# Mutating a nanobody against a bacterial hydrolase

The starting design is a nanobody that sets all three CDR loops against two helices of a bacterial hydrolase and the loops that follow them.

Target: MRITREHSLGLIVDIQERLLPHIHNHEVLERNTILLIRGLQILKVPLTVTEQYPKGLGGTVEPVKKWLETDEFIEKTAFSCCDEPRFAEKLNLMSKRFVMIAGIEAHVCVLQTALDLLANGYQPVVVTDCVGSRKEGDRDIALRRMIQEKVLLTTTESILFELARVSGTDAFKAISRLVK

Starting nanobody: QVQLVESGGGLVQAGGSLRLSCAVSGRTSSIFRAGWFRQAPGKEREFVATIQWGAGRTLYADSVKGRFTISRDTAKNMVFLQMNSLKIEDTALYYCAVNTRMTSVAVERLEAYDYWGQGTQVTVSS

Co-folded model of the target and the binder:
Amino acid sequence: MRITREHSLGLIVDIQERLLPHIHNHEVLERNTILLIRGLQILKVPLTVTEQYPKGLGGTVEPVKKWLETDEFIEKTAFSCCDEPRFAEKLNLMSKRFVMIAGIEAHVCVLQTALDLLANGYQPVVVTDCVGSRKEGDRDIALRRMIQEKVLLTTTESILFELARVSGTDAFKAISRLVK
Amino acid sequence: QVQLVESGGGLVQAGGSLRLSCAVSGRTSSIFRAGWFRQAPGKEREFVATIQWGAGRTLYADSVKGRFTISRDTAKNMVFLQMNSLKIEDTALYYCAVNTRMTSVAVERLEAYDYWGQGTQVTVSS
């Protein structure tokens, strides 16, 4: 099944000041997430951003935040985004089948959100070079479970070109420049 | 509290069409999703179709895909099931259902829905 930009939403999970520095390979994760955000915005895919208990864990890190066109961040204390009523209501109002997921932690908030999305008739698409955990082993096992549960896995470059669909358009040229 | 009343069932010949309606009353401002299920004699209640209340995104059982259409009217708090190209095996008691929150259980499951109607009978004859 091909993923189309018209039916897609991007979800950026909990990339926060007091969480991100502890994540394995966090500089690469941050860089890839910025590329994903910029690419999805070029393609006009709407983005939603969540923050776990930002009063205690801080807000979305500035290097990521400065690229976000939205200033609406959904705060939560539940691990799954789907247990947060504001997120659930936003999803219910949108006609989007595919949810591209980036963020932390892969084995907690990302995994639980992906499983809940499946249960509710959505297709989560986890962008693997944009998810991380404190321990690499936890991330790896979470991704294996996602495959077993039929969560789709992709990478930043792969999903951006899948959504762009054809070469030679202004969107394709912008995406090509971005990822090079 | 939410109450559901189905209508529009009846006897129809195979290949025919029928439109079911479900009136939703009570605290309708919290409806998240609506669905249709059916139960044939001696069988378990099974999923037919579901629709997101706000955005209107739909999902269908494979056995009805392309023949049945779920819809809703959020202003009138109505849920509908348009049934075309009816088959004898579509004979069942049809239930309307709604929930008031996102579920951690698949939306095809009975457990995903909080409130149910009493059902309307659809009988398809040869």
């Amino acid at each position: 099944m091909r993923i189309t930009r018209e039916h897609s939403l991007g979800l950026i999970v909990d990339i926060q000041e007091r969480l991100l520095p502890h994540i394995h390979n966090h500089e690469v994760l941050e860089r890839n997430t910025i590329l994903l955000i910029r690419g999805l915005q070029i393609l006009k895919v709407p983005l939603t951003v969540t923050e776990q208990y930002p009063k205690g864990l801080g807000g979305t890190v500035e290097p990521v935040k400065k690229w976000l066109e939205t200033d609406e961040f959904i705060e939560k204390t539940a691990f799954s985004c789907c247990d947060e009523p504001r997120f659930a209501e936003k999803l219910n109002l949108m006609s989007k089948r595919f949810v591209m997921i980036a963020g932390i932690e892969a084995h907690v908030c990302v995994l639980q959100t992906a499983l809940d999305l499946l249960a509710n008739g959505y297709q989560p698409v986890v962008v693997t070079d944009c998810v991380g955990s404190r321990k690499e082993g936890d991330r790896d096992i979470a991704l294996r479970r996602m495959i077993q549960e039929k969560v789709l896995l992709t990478t930043t470059e792969s999903i951006l070109f899948e959504l762009a669909r054809v070469s030679g358009t202004d969107a394709f040229k912008a995406i090509s420049r971005l990822v090079k | 509290q939410v109450q559901l009343v189905e209508s529009g069932g009846g006897l129809v010949q195979a290949g025919g069409s029928l439109r079911l309606s479900c009136a939703v009353s009570g605290r309708t401002s919290s409806i998240f999703r609506a669905g249709w299920f059916r139960q044939a004699p001696g069988k378990e209640r099974e999923f037919v179709a579901t629709i997101q209340w706000g955005a209107g995104r739909t999902l269908y059982a494979d056995s009805v895909k392309g023949r049945f259409t779920i819809s809703r009217d959020t202003a009138k708090n109505m849920v509908f099931l348009q049934m075309n190209s009816l088959k004898i095996e579509d004979t069942a008691l049809y239930y309307c259902a709604v929930n008031t929150r996102m579920t951690s259980v698949a939306v095809e499951r009975l457990e995903a829905y909080d409130y149910w109607g009493q059902g309307t009978q659809v009988t398809v004859s040869s």

Numbering is sequential along each chain, not an antibody scheme. All structures and binding effects here come from computation rather than experiment.

The nanobody's CDR1 lies against target Ala88 and Asn92, while CDR2 runs from target Asn92 to Arg97 and Tyr122. CDR3 rests Met102 between the helices and hydrogen-bonds to target Ala119 and Asn120. Each step mutates the running best, initially this design, and is compared with it.

## The CDR loops along the target helices

Step 1 is Phe32Leu + Arg101Phe. Phe32 packs on target Ala88 and Asn92, with a backbone hydrogen bond to the latter, while Arg101 has no steady contact. Predicted binding is reduced. No reliable pose emerges, so the cause stays open.

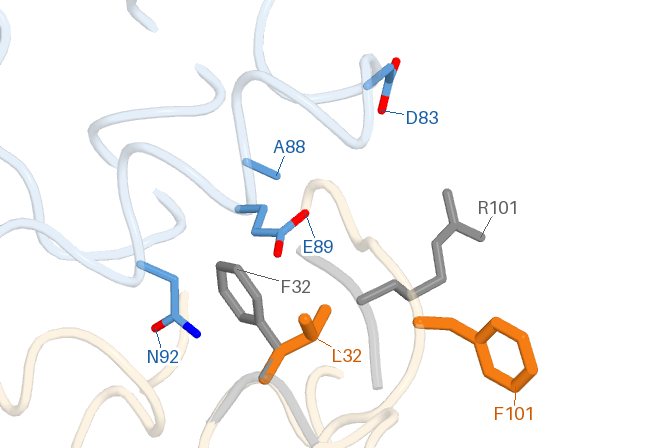
Phe32Leu + Arg101Phe overlaid on the earlier pose near target Ala88 and Asn92, with old side chains gray, new ones orange and target residues blue. Dashes in these pictures mark polar contacts in a single prediction; only those that persist from model to model count as bonds in the text.

Step 2 tries Gln52Arg + Arg57Ile + Thr103Asn. Gln52 hydrogen-bonds to target Tyr122, Arg57 to the Gly121 backbone, and Thr103's backbone to Asn120. Arg57 also lies against the like-charged target Arg97. Computed binding goes down, and the complex is too uncertain to blame any one mutation.

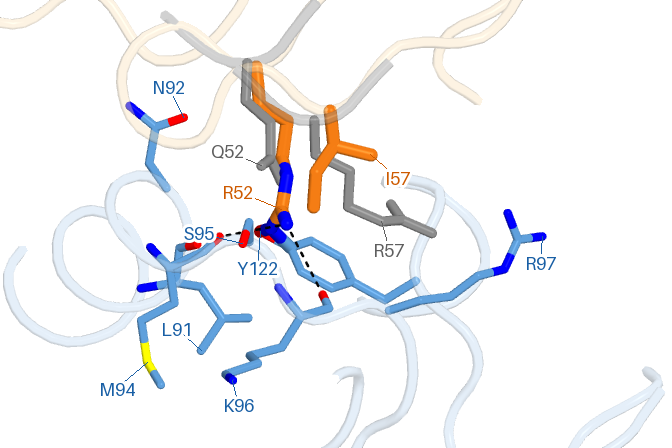
Gln52Arg + Arg57Ile near target Asn92, Arg97 and Tyr122.

Step 3 combines Gly54Leu + Thr103Gln + Ser104Arg. Gly54 grazes target Asn92 and Leu93, Thr103 has its bond to Asn120, and Ser104 brushes Asp116 and Ala119. The set is predicted to weaken binding, again without an interpretable pose.

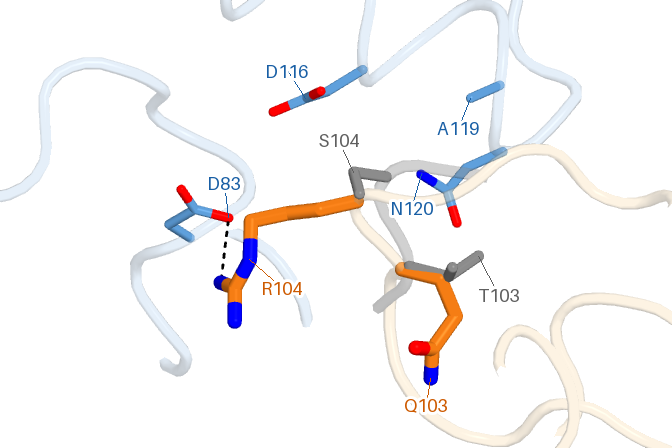
Thr103Gln + Ser104Arg near target Asp116, Ala119 and Asn120.

Step 4 makes Gly54Phe alone, at the glycine skimming target Asn92 and Leu93. Predicted binding is greatly improved, making this the running best. The ring packs on both residues, probably covering surface that glycine leaves exposed. Nearby bonds rearrange: the nanobody's Ile31 and Ala55 gain backbone hydrogen bonds to target Asn92 and Ser95 respectively, while the Ala55 bond to Asn92 and the Gln52 bond to Tyr122 disappear.

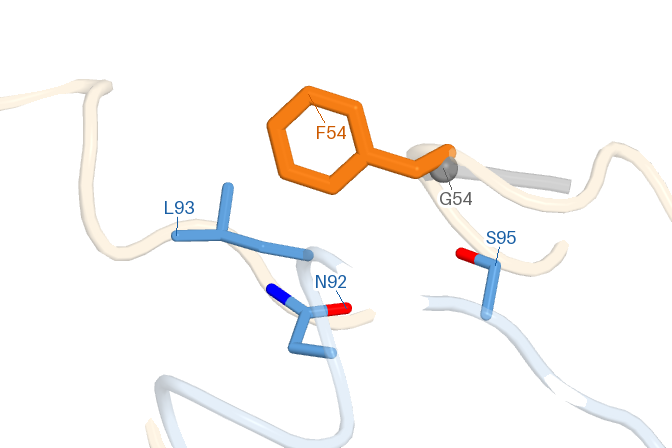
Gly54Phe beside target Asn92, Leu93 and Ser95, with the old binder overlaid on the new pose.

## Around target Ala88, Asn120 and Tyr122

Step 5 is Gln52Arg + Met102Leu + Ala106Ser. Gln52 now bonds to the target's Asn120 backbone, Met102 packs on Cys82, Ala88, Leu91, Asn120 and Tyr122, and Ala106 has no lasting contact. Predicted affinity is much lower. There is no dependable pose to explain why.

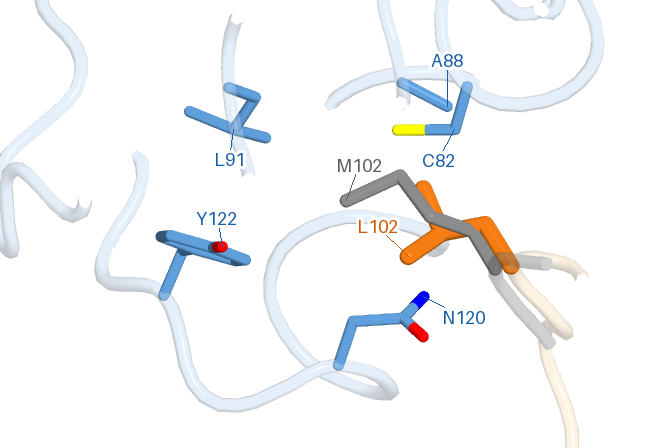
Met102Leu overlaid on the earlier pose among target Cys82, Ala88, Leu91, Asn120 and Tyr122.

Step 6 brings Phe32Tyr + Arg33Tyr + Arg57Phe. Phe32 sits on target Ala88 and Asn92, Arg33 bonds to the Asn120 backbone, and Arg57 lies against Arg97. Computed binding goes up, and all three are carried forward.

Tyr32 keeps the packing and adds a hydrogen bond to the target's Glu89 backbone. Tyr33 both bonds to and packs on target Asn120, and Phe57 rests on Arg97 without a competing positive charge. Any of these could contribute.

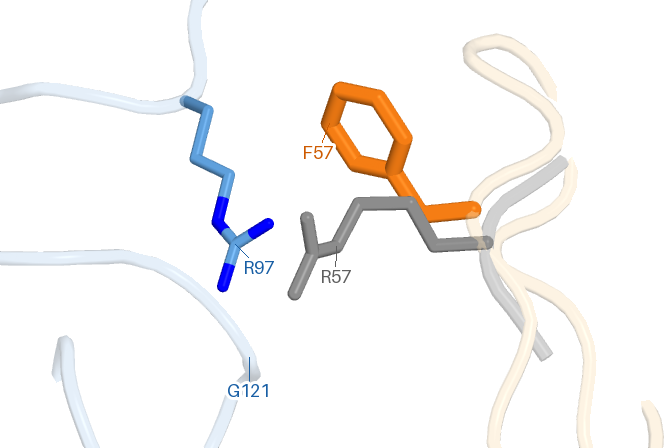
Arg57Phe beside target Arg97 and Gly121.

Step 7 tests Tyr32Phe + Gln52Arg + Met102Leu. Tyr32 holds its bond to target Glu89, Gln52 only just reaches Tyr122, and Met102 sits between the helices. Predicted binding is sharply reduced. The pose is too uncertain to separate their effects.

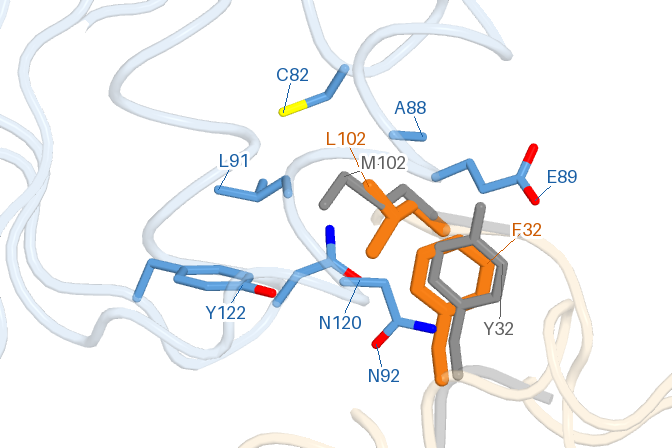
Met102Leu + Tyr32Phe near target Cys82, Ala88, Glu89 and Asn92.

Step 8 is Tyr32Phe + Met102Leu + Val107Ile. Tyr32 and Met102 start as above, and Val107 packs on target Asn120 with a backbone-to-backbone bond to Ala119. Computed binding goes down steeply. Ile107 keeps valine's contacts, but Phe32 cannot bond to target Glu89, and Leu102 loses Leu91 and Tyr122. Either loss might matter.

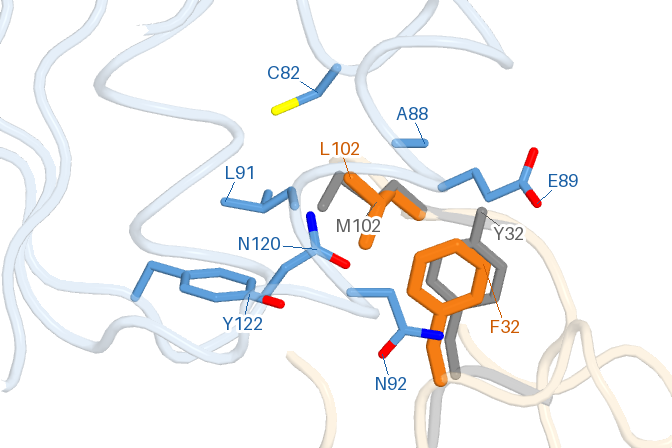
Met102Leu + Tyr32Phe near target Glu89, Leu91 and Tyr122.

Step 9, Tyr33Ala, removes a ring that packs on target Asn120 and bonds to its backbone. Predicted binding is essentially unchanged, and the running best stays. Ala33 makes no steady contact, but the nanobody's Gln52 gains bonds to the target's Asn120 and Gly121 backbones and packs on Tyr122, which may compensate.

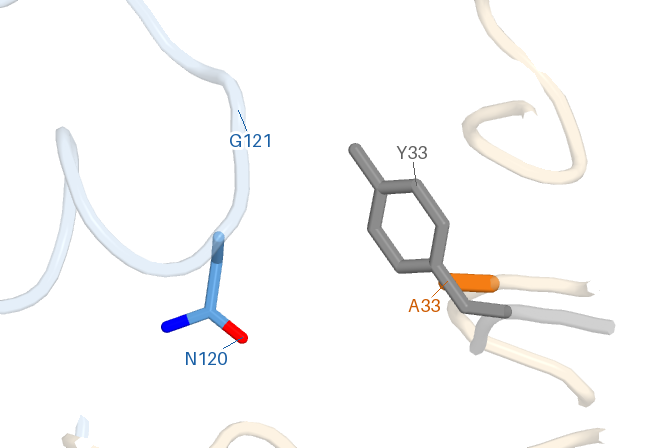
Tyr33Ala beside target Asn120 and Gly121.

Step 10 pairs Gln52Arg + Met102Leu, both at residues reaching target Tyr122, glutamine only lightly. Predicted affinity is far lower, with no trustworthy pose. A large loss therefore occurs even with the nanobody's Tyr32 intact.

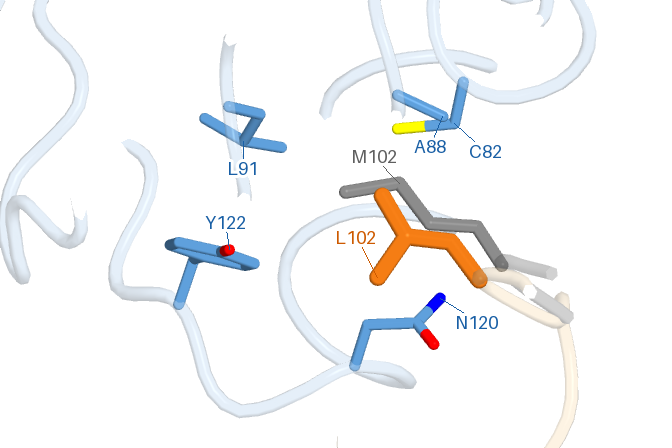
Met102Leu among target Cys82, Ala88, Leu91, Asn120 and Tyr122.

Step 11 makes Tyr33Phe + Val107Ile. Both old residues pack on target Asn120; Tyr33 also bonds to its backbone, and Val107 to that of Ala119. The pair is predicted to strengthen binding and becomes the running best.

Phe33 keeps the packing without the hydrogen bond, Ile107 retains valine's contacts, and the nanobody's Phe57 gains packing on target Gly121. A snugger nonpolar fit is plausible, though neither mutation is tested alone.

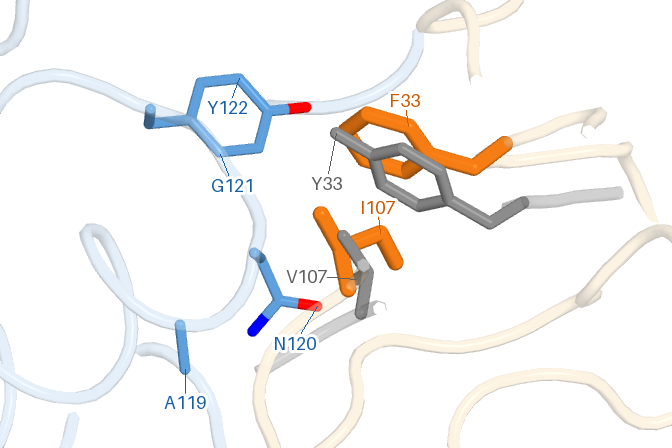
Val107Ile + Tyr33Phe near target Ala119, Asn120 and Gly121.

## Between target Asn92 and Tyr122

Step 12 applies Tyr32Phe + Gln52Arg + Met102Leu to this design. Tyr32 bonds to target Glu89, Gln52 now to Asn92 and Tyr122, and Met102 packs on Cys82, Ala88, Leu91 and Asn120. Predicted binding is greatly reduced. Arg52 bonds to target Tyr122 and the Leu91 backbone, but the Asn92 and Glu89 bonds are gone, as is position 102's packing on Leu91. The cost could be shared.

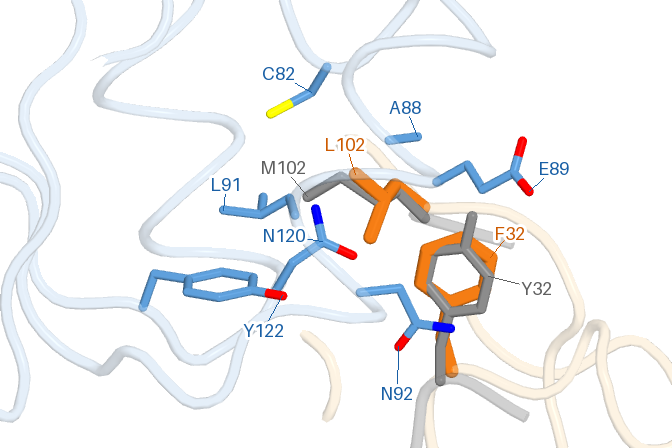
Met102Leu + Tyr32Phe near target Ala88, Glu89 and Leu91.

Step 13 is Gln52Arg + Phe57Ile. Gln52 bridges target Asn92 and Tyr122, while Phe57 covers Arg97, Gly121 and Tyr122. Computed binding goes down heavily. Arg52 merely packs on target Tyr122, and Ile57 reaches only Arg97, so lost hydrogen bonds and reduced coverage are both candidate causes.

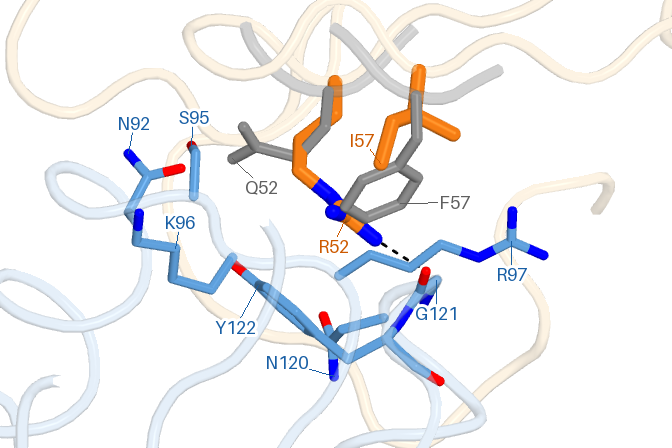
Gln52Arg + Phe57Ile near target Asn92, Arg97, Gly121 and Tyr122.

Step 14 isolates Met102Leu, at the methionine against target Cys82, Ala88, Leu91 and Asn120. Predicted affinity is about the same, so methionine stays. Leucine, similarly sized and nonpolar, keeps all those contacts. This suggests that the mutations accompanying it drive the earlier losses.

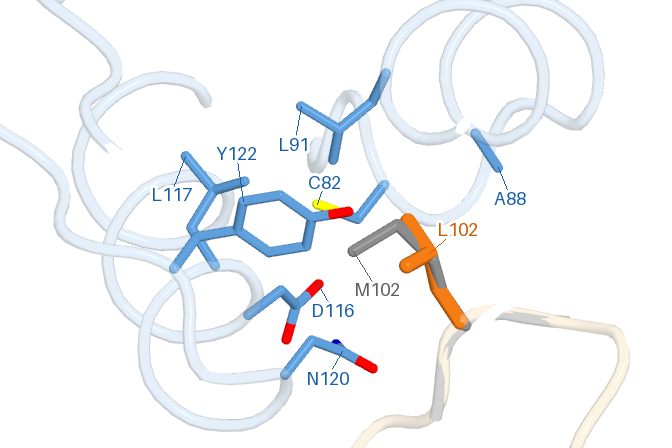
Met102Leu among target Cys82, Ala88, Leu91 and Asn120.

Step 15 isolates Gln52Arg, replacing the bridge between target Asn92 and Tyr122. This is predicted to weaken binding greatly. Arginine still bonds to both and packs on Tyr122, but the nanobody's Phe57 loses its packing on target Arg97 and Tyr122, and Ile107 loses Asn120. The longer, charged side chain probably unsettles its neighbors, which would fit the losses in every variant carrying it.

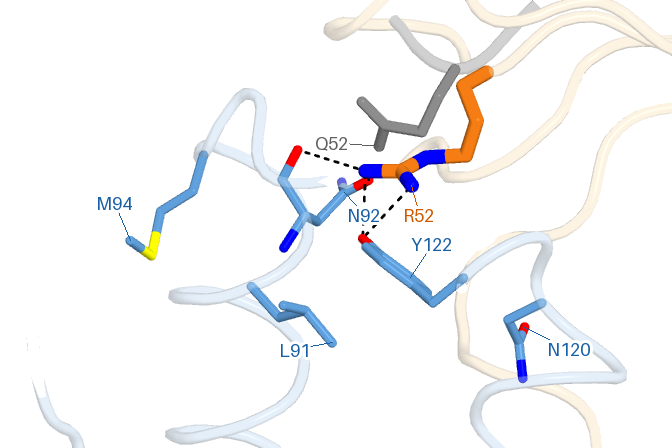
Gln52Arg near target Asn92, Asn120 and Tyr122.

## The CDR1 and CDR2 contact surface

Step 16 tries Tyr32Arg + Phe33Leu + Phe57Met, replacing the rings on target Ala88 and Asn92, on Asn120, and on Arg97, Gly121 and Tyr122, respectively. Predicted binding is strongly reduced. Lost aromatic packing may be responsible, but there is no credible pose to check.

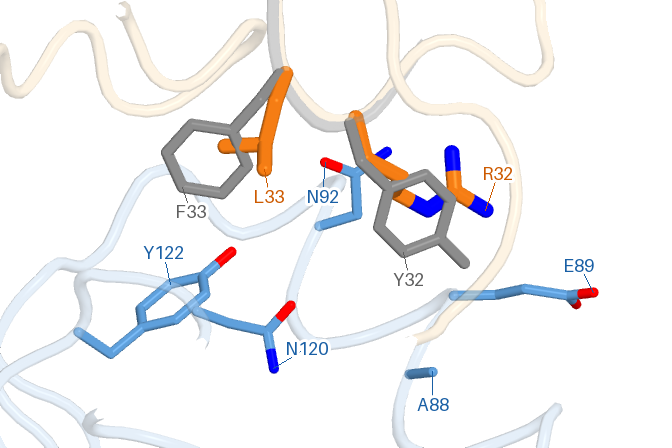
Tyr32Arg + Phe33Leu overlaid on the earlier pose near target Ala88, Glu89, Asn92 and Asn120.

Step 17 is Gln52His + Phe57Gln + Ile107Gln. Gln52 bonds to target Asn92 and Tyr122, Phe57 lies on Arg97, and Ile107 packs on Asn120. Predicted affinity is much lower. The pose is unresolved, so a penalty for making nonpolar contacts polar is only a guess.

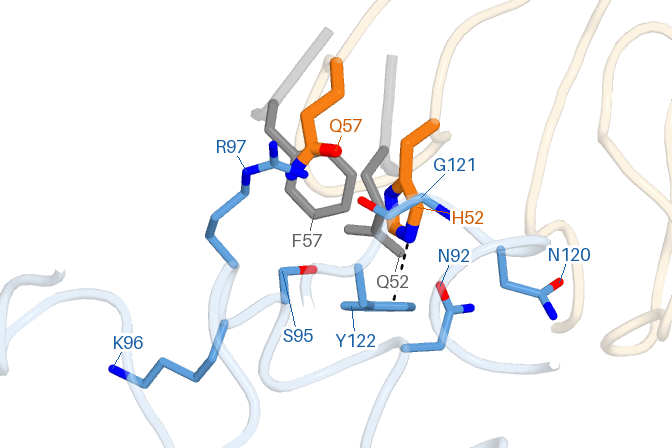
Gln52His + Phe57Gln near target Asn92, Arg97 and Tyr122.

Step 18 combines Tyr32Phe + Gln52Arg, at the residues bonding to target Glu89 and to Asn92 and Tyr122. Computed binding goes down sharply. Arg52 keeps both partners and adds a bond to the target's Asn92 backbone, yet the Glu89 bond is lost and the nanobody's Phe57 leaves Tyr122. Arginine alone could account for the result.

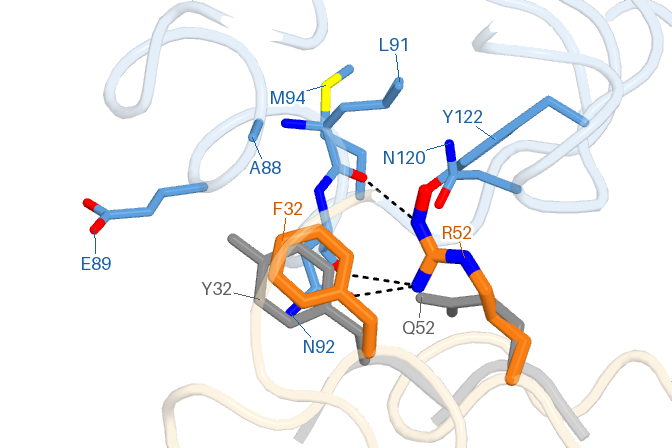
Gln52Arg + Tyr32Phe near target Glu89, Asn92 and Tyr122.

## What this target wants from a binder

The overall best comes from step 11 and carries Phe32Tyr + Arg33Phe + Gly54Phe + Arg57Phe + Val107Ile. Its modelled interface is confident, and predicted binding is greatly improved over the start.

Final nanobody: QVQLVESGGGLVQAGGSLRLSCAVSGRTSSIYFAGWFRQAPGKEREFVATIQWFAGFTLYADSVKGRFTISRDTAKNMVFLQMNSLKIEDTALYYCAVNTRMTSVAIERLEAYDYWGQGTQVTVSS

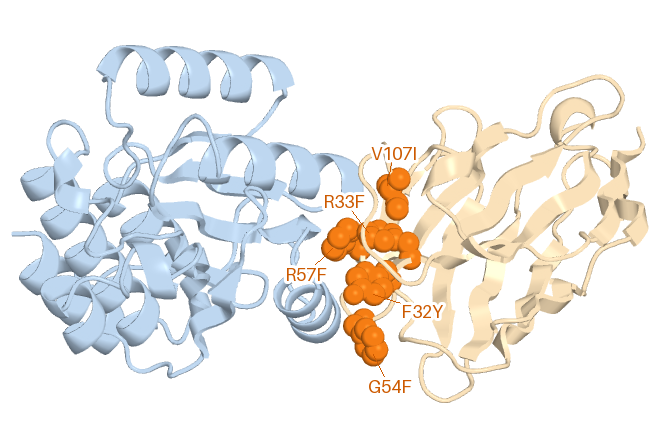
The final complex, with the target pale blue, the binder pale orange and side chains differing from the start as orange spheres.

The predictions most clearly favor phenylalanine at binder position 54, covering target Asn92 and Leu93. With support only from combined mutations, they also favor tyrosine at 32, reaching the target's Glu89 backbone, an uncharged ring at 57 against Arg97, and Phe33 with Ile107 around Asn120.

Binder position 102 suits a medium-sized nonpolar side chain, either methionine or leucine, while 33 tolerates even alanine. The best design also retains backbone hydrogen bonds from its Ile31, Thr103 and Ile107 to target Asn92, Asn120 and Ala119, respectively.

At binder position 52, the predictions favor keeping neutral glutamine between target Asn92 and Tyr122. Arginine there is the clearest thing to avoid: even when it preserves the hydrogen bonds, neighboring packing suffers and predicted affinity is much lower.